User: Which surface does this nanobody cover on its target, an archaeal cupin domain-containing protein?

Target: MEDVVVVRKGESKKTINLGAGPIRLLAKSETLEGMTVEIEPGKGIPKVYSHEGEEIRIVLEGEIEVEVSGKKYLLKQGDVMWQKSKLLHKIRNPGKKKAVYFSVDIPPSLEW

Starting nanobody: QVQLQESGGGLVQAGGSLRLSCAASGITSDNYAMAWYRQTPGKQRERIAIIFTPELSGYVDSVKGRFTISRDDAKNTMYLQMNSLIPEDTAVYYCNLESYDIDPDEDFWGRGTQVTVSS

Structure prediction before any mutation:
């Protein structure tokens, strides 16, 4: 396992293309996972895992709507959200241009 | 309108396997996920597996390693391969399709198929 990893803008360790936009793995260890997620206008992604843990995200471009337990939160560029990972959520792009956010999940939540 | 039809349920002995199928028709969204839920009498319906793309799927802990969700987009059919079944898996299993298009959210359900696991 490498002690230091640098991922340049636009690169990733692995990319999953979801039909709604790419999810790009940037960092993964035994304890955490960092990724960027792009969502096309009017599209969204579900929470595929529900587990004990935490996640934090920041909007890098555009805006996202996060629905958690039936309540909707609009996050604009620069906004940050933390949540418990066991709360099911879905994230959608209500805007007219692509949305990008960075997320850290503790522990890792996706199977690459 | 989306229509979902489950099949493949039945009676099986503990340790056995079953494969559930969910045939979907009337899908108009290209941004959706499909999922399997199960429900025992007196309890809330529980999502046990979800698939968004062939590369992005998830499971609750109680079925990880034993159940596999998959989909065949050419046939608009989702599957749940259930191995190493235990009596606690006895439930009605429901197919679900949820659209993630921003307007409007829609959520569709099959009628369910009974799975009974005997000792």

Reply: It covers target L18, the strand and loop from G42 to Y49, and the basic pair K90 and R92. Numbering runs sequentially along each chain, without an antibody scheme. Every structure and outcome here is computed rather than measured.

User: What do T53S, Y59D and Y100S do to the nanobody?

Reply: They are predicted to destabilize the complex. In CDR3, Y100's ring lay against target G44, I45, P46 and K90; the small serine sits by target G19 and A20 in a different pose. Neither changed CDR2 residue keeps a steady contact. The start remains the incumbent, the design to beat.

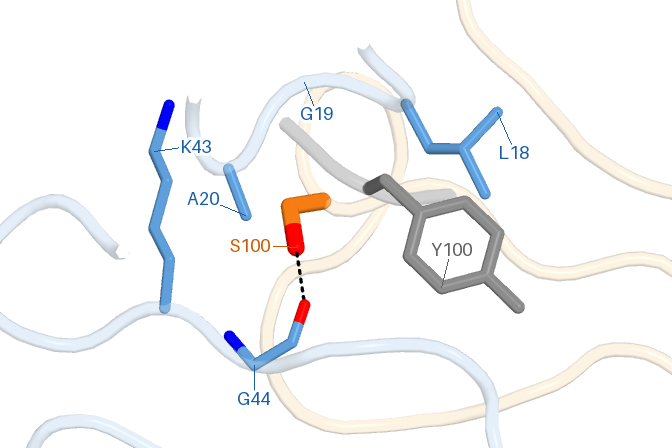
Y100S near target L18, G19 and A20, with the old binder overlaid on the new pose: old side chain gray, new orange, target blue. Each close-up shows one of several predicted models, with close polar atoms joined by dashes; some don't hold up in repeat predictions, and the text doesn't count them.

User: And D30E, N31D and F52M?

Reply: This mutant is predicted to stabilize the complex and becomes the incumbent. CDR1 positions 30 and 31 release target K43, while M52 in CDR2 keeps hydrophobic contact with target L18 and I45. Binder T53 and E55 reach target I16, and E55 forms a salt bridge with target K14. These gains may outweigh the losses, but no single change can be credited.

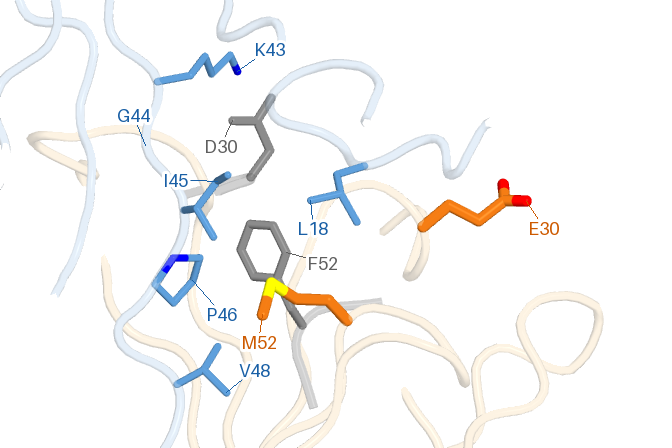
F52M and D30E with target L18, K43 and I45.

User: Building on that, what about A33T and Y59H?

Reply: Strong destabilization is predicted. T33 in CDR1 meets target P46 and H59 hydrogen-bonds to target E111, but the pose shifts, separating T53 from target I16 and breaking E55's salt bridge.

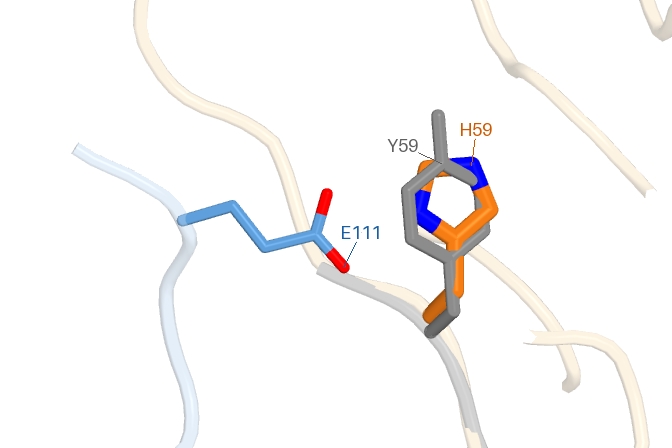
Y59H beside target E111.

User: How do L56V, Y100F and I102M fare?

Reply: They are predicted to destabilize the complex greatly. The two CDR3 replacements keep most contacts, while the shorter V56 in CDR2 trades target L18 and V48 for I16. The binder shifts and loses E55's salt bridge, which may contribute.

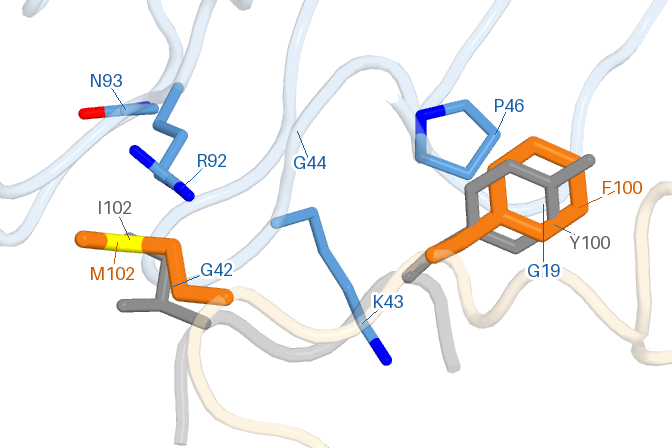
Y100F and I102M with target G42, G44, P46 and R92.

User: What about S57F, E98Y and D101Y?

Reply: The prediction is severe destabilization, with no reliable placement of the binder. Tyrosine cannot keep D101's salt bridge to target K43, and three new rings may be hard to accommodate.

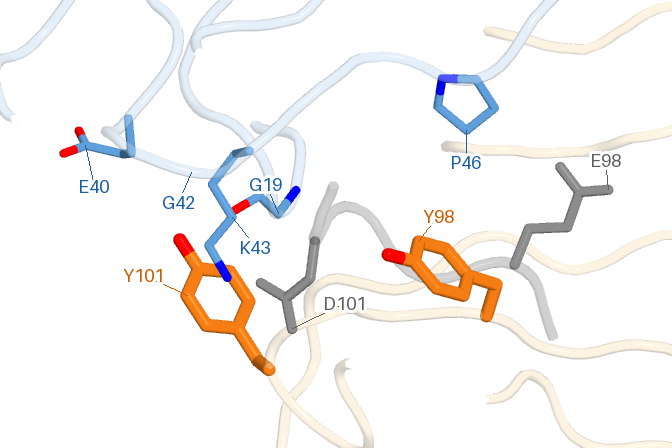
D101Y and E98Y overlaid on the earlier pose, near target K43 and P46.

User: And E55Y with D101W?

Reply: The pair is predicted to destabilize the complex. W101 still rests against target K43, but Y55 only grazes the surface. Removing both acids sacrifices salt bridges to target K14 and K43, a plausible cost.

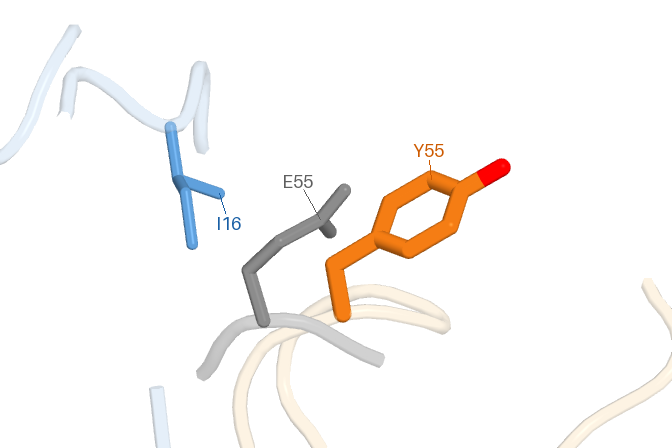
E55Y beside target I16.

User: What follows from I50T, G58K and E98Y?

Reply: A large predicted destabilization. I50 lay against target Y49, while G58 and E98 only brushed the target. The mutant has no dependable pose, so contacts cannot identify the cause.

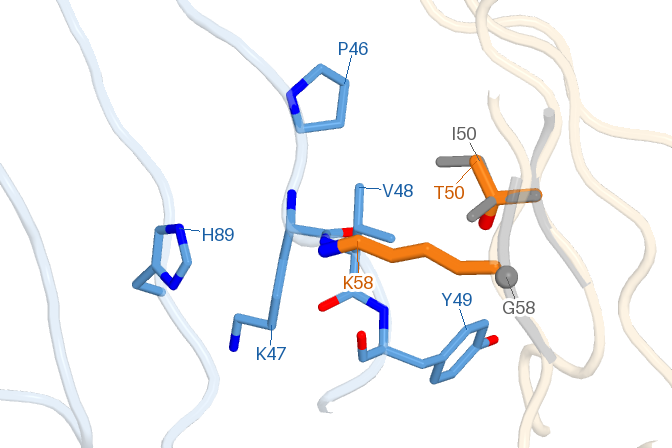
G58K and I50T overlaid on the earlier pose, near target V48 and Y49.

User: How about A33L with M52F?

Reply: Predicted stability is about unchanged, so the incumbent stays. L33 reaches target P46, F52 keeps target L18, and L56 gains target I16 and W112, perhaps offsetting E55's lost salt bridge.

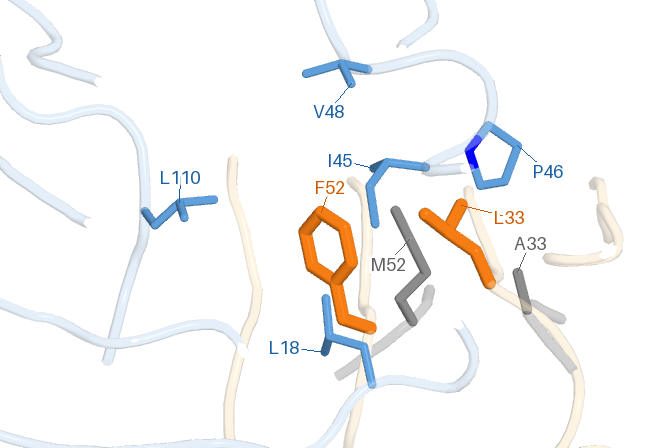
M52F and A33L with target L18, I45 and P46.

User: And E30D, A33V and E55D?

Reply: These are predicted to destabilize the complex sharply. V33 meets target P46, but the pose shifts and D30 has no steady partner. D55 keeps its charge yet loses the salt bridge to target K14, possibly for lack of reach.

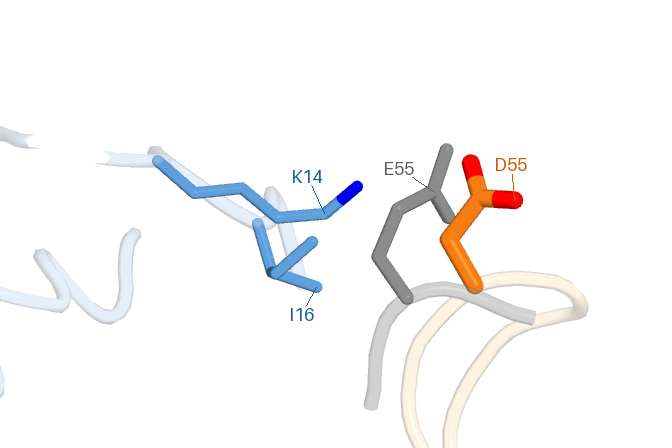
E55D near target K14 and I16.

User: What do Y100R and D101N do?

Reply: They are predicted to destabilize it heavily, leaving the pose uncertain. Y100 covered target L18, G19, A20 and P46, a largely nonpolar patch that probably suits arginine poorly. Asparagine also removes the charge that paired with target K43.

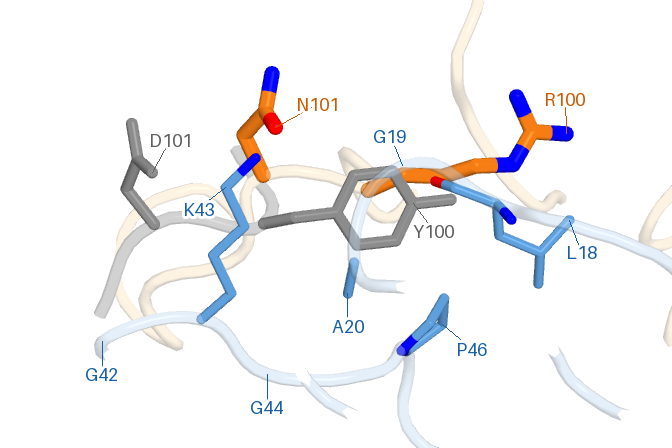
Y100R and D101N with target L18, K43 and P46.

User: Suppose Y100R comes with E30D instead?

Reply: Again the complex is predicted to be greatly destabilized, without a trustworthy pose. D101 is retained and E30 only skimmed target G19, so suspicion falls on the arginine, though it is not isolated.

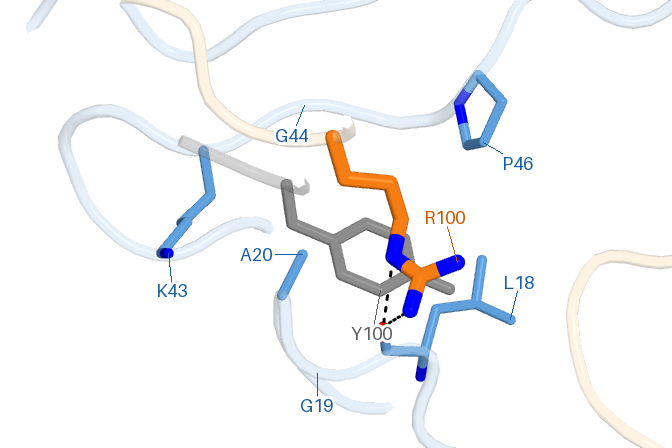
Y100R near target L18, G19, A20 and P46.

User: What about E55Y, L56Y and G58A?

Reply: This mutant is predicted to destabilize the complex strongly. Y55 loses the acid's contacts, the bulkier Y56 leaves target L18 and V48 for I16 and E111, and A58 adds little. Binder Y100 also loses target L18.

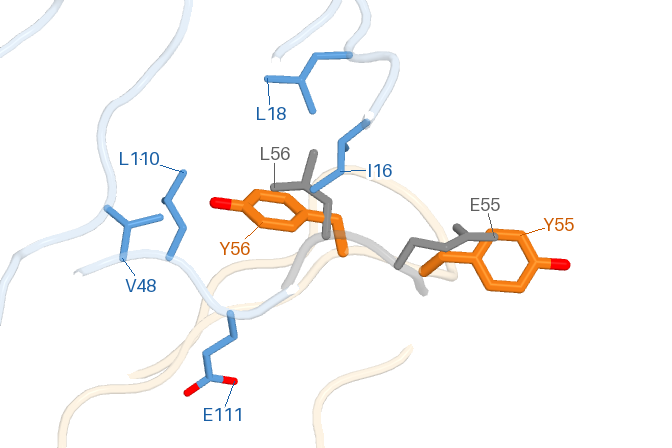
L56Y and E55Y with target I16, L110 and E111.

User: And S99R with Y100F?

Reply: Destabilization is predicted. R99, like the serine, finds no steady partner. In a shifted pose, F100 keeps target L18 and P46 but loses the backbone hydrogen bond to target G44. The earlier F100 mutant kept that bond, so the missing hydroxyl alone does not explain its loss.

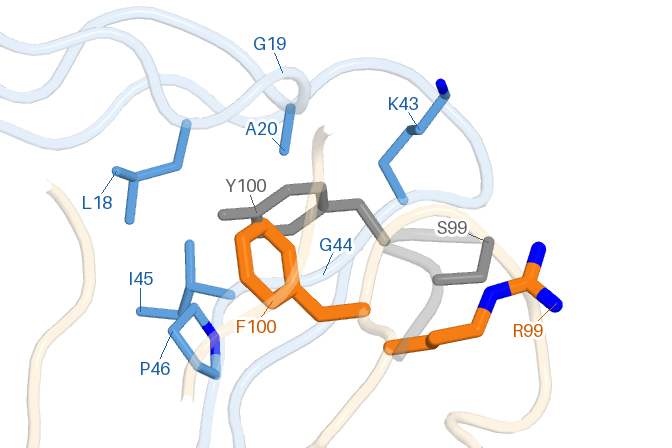
Y100F and S99R with target L18, G44 and P46.

User: How does M52F fare with G58S?

Reply: It is predicted to stabilize the complex, and both changes enter the incumbent. F52 lies against target L18 and P46, while S58 hydrogen-bonds to the backbone of target S109, using a side chain glycine lacked. L56 gains target I16, I23 and W112. Since M52F with A33L was neutral, the serine may matter, though it never appears alone.

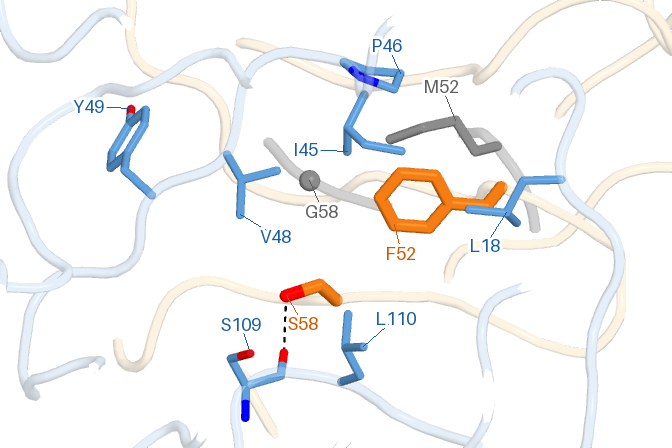
M52F and G58S with target L18, P46 and S109.

User: From there, what about I50T and I102H?

Reply: Substantial destabilization is predicted. Position 50 makes little contact either way, but histidine loses I102's backbone hydrogen bond to target G42 and its packing against target K43 and R92, probably loosening CDR3.

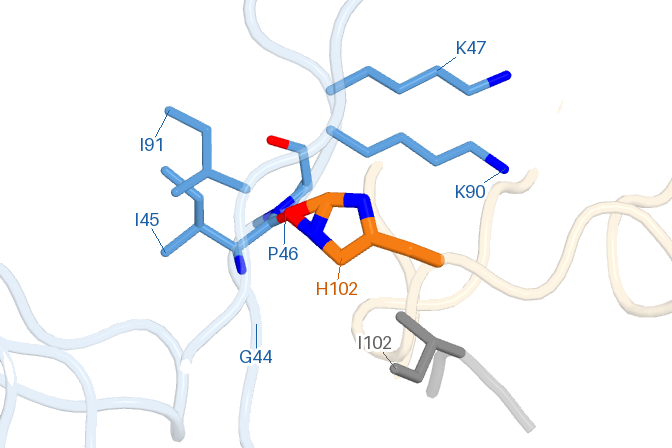
I102H near target G44 and K90.

User: And E55I with L56H?

Reply: Together they are predicted to destabilize the complex greatly. I55 loses the glutamate's already faint contacts. H56 keeps target I16 and W112 but loses I23 and L110, suggesting that a polar ring fits this hydrophobic cluster less well than leucine.

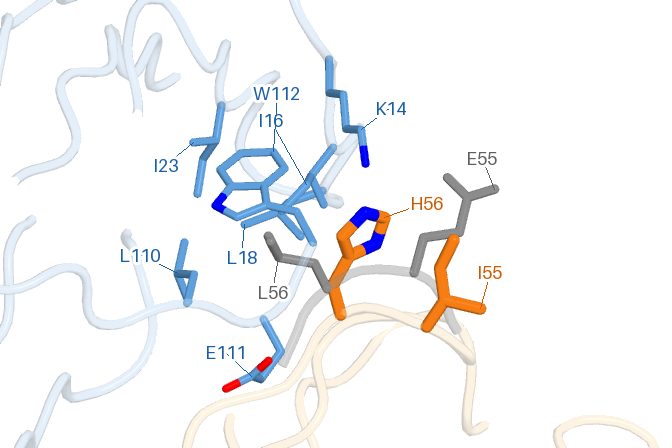
L56H and E55I with target I16, I23, L110 and W112.

User: What happens with S58F, I102Q and D105R?

Reply: The complex is predicted to be severely destabilized, and no convincing pose emerges. The changes remove S58's hydroxyl, make position 102 polar and reverse the charge that paired with target K90. Any of these could contribute.

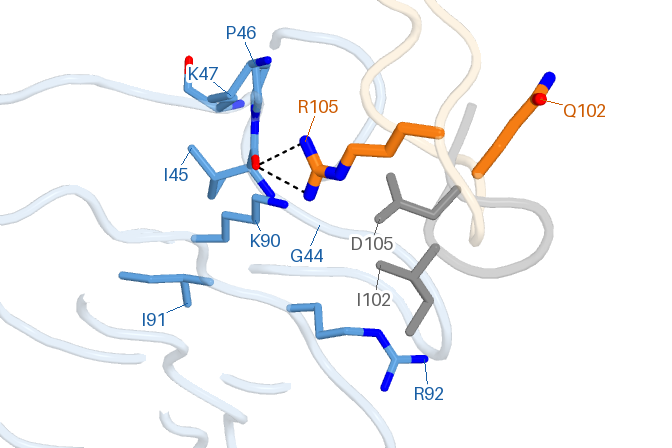
I102Q and D105R with target K90 and R92.

User: And F52M with S57R?

Reply: They are predicted to destabilize the complex. M52 keeps the ring's partners, while R57 exchanges a backbone hydrogen bond with target E111 for a salt bridge. L56 also loses target I23, and the new charge pair apparently does not compensate.

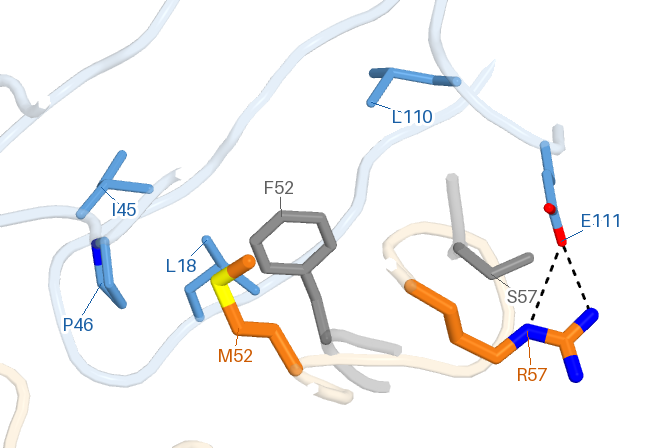
F52M and S57R with target L18, P46 and E111.

User: Which design comes out best?

Reply: The incumbent carrying D30E, N31D and G58S, with position 52 back to phenylalanine: QVQLQESGGGLVQAGGSLRLSCAASGITSEDYAMAWYRQTPGKQRERIAIIFTPELSSYVDSVKGRFTISRDDAKNTMYLQMNSLIPEDTAVYYCNLESYDIDPDEDFWGRGTQVTVSS

It is predicted to form a much more stable complex than the start, with moderate confidence in the modelled interface.

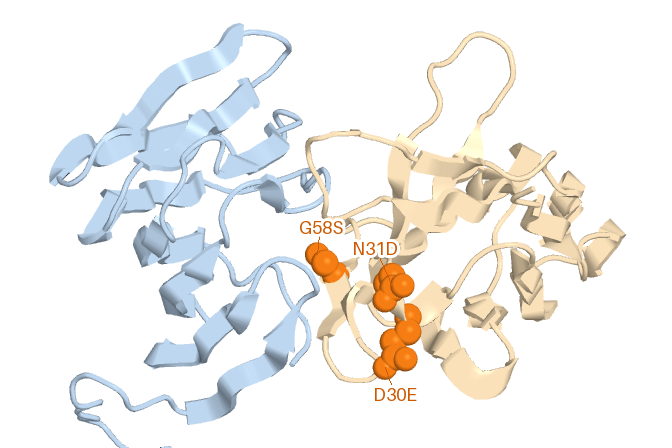
The final complex, with the target pale blue, the binder pale orange and side chains that differ from the start as orange spheres.

User: So what does this target want from a binder?

Reply: The predictions favor hydrophobic side chains on both CDR2 and CDR3: F52 and Y100 against target L18 and P46, L56 among target I16, I23, L110 and W112, and I102 against target K43 and R92. Around these, they favor hydrogen bonds to the target's backbone, from the main chain of binder S57, Y100 and I102 and from a small hydroxyl side chain at 58. Binder acids D105 and D107 pair with target K90 and K47.

They disfavor mutants that put arginine or serine at binder position 100, replace L56 or I102, or remove the acids at 55, 101 or 105. Because the changes always come in groups, each of these preferences remains an inference.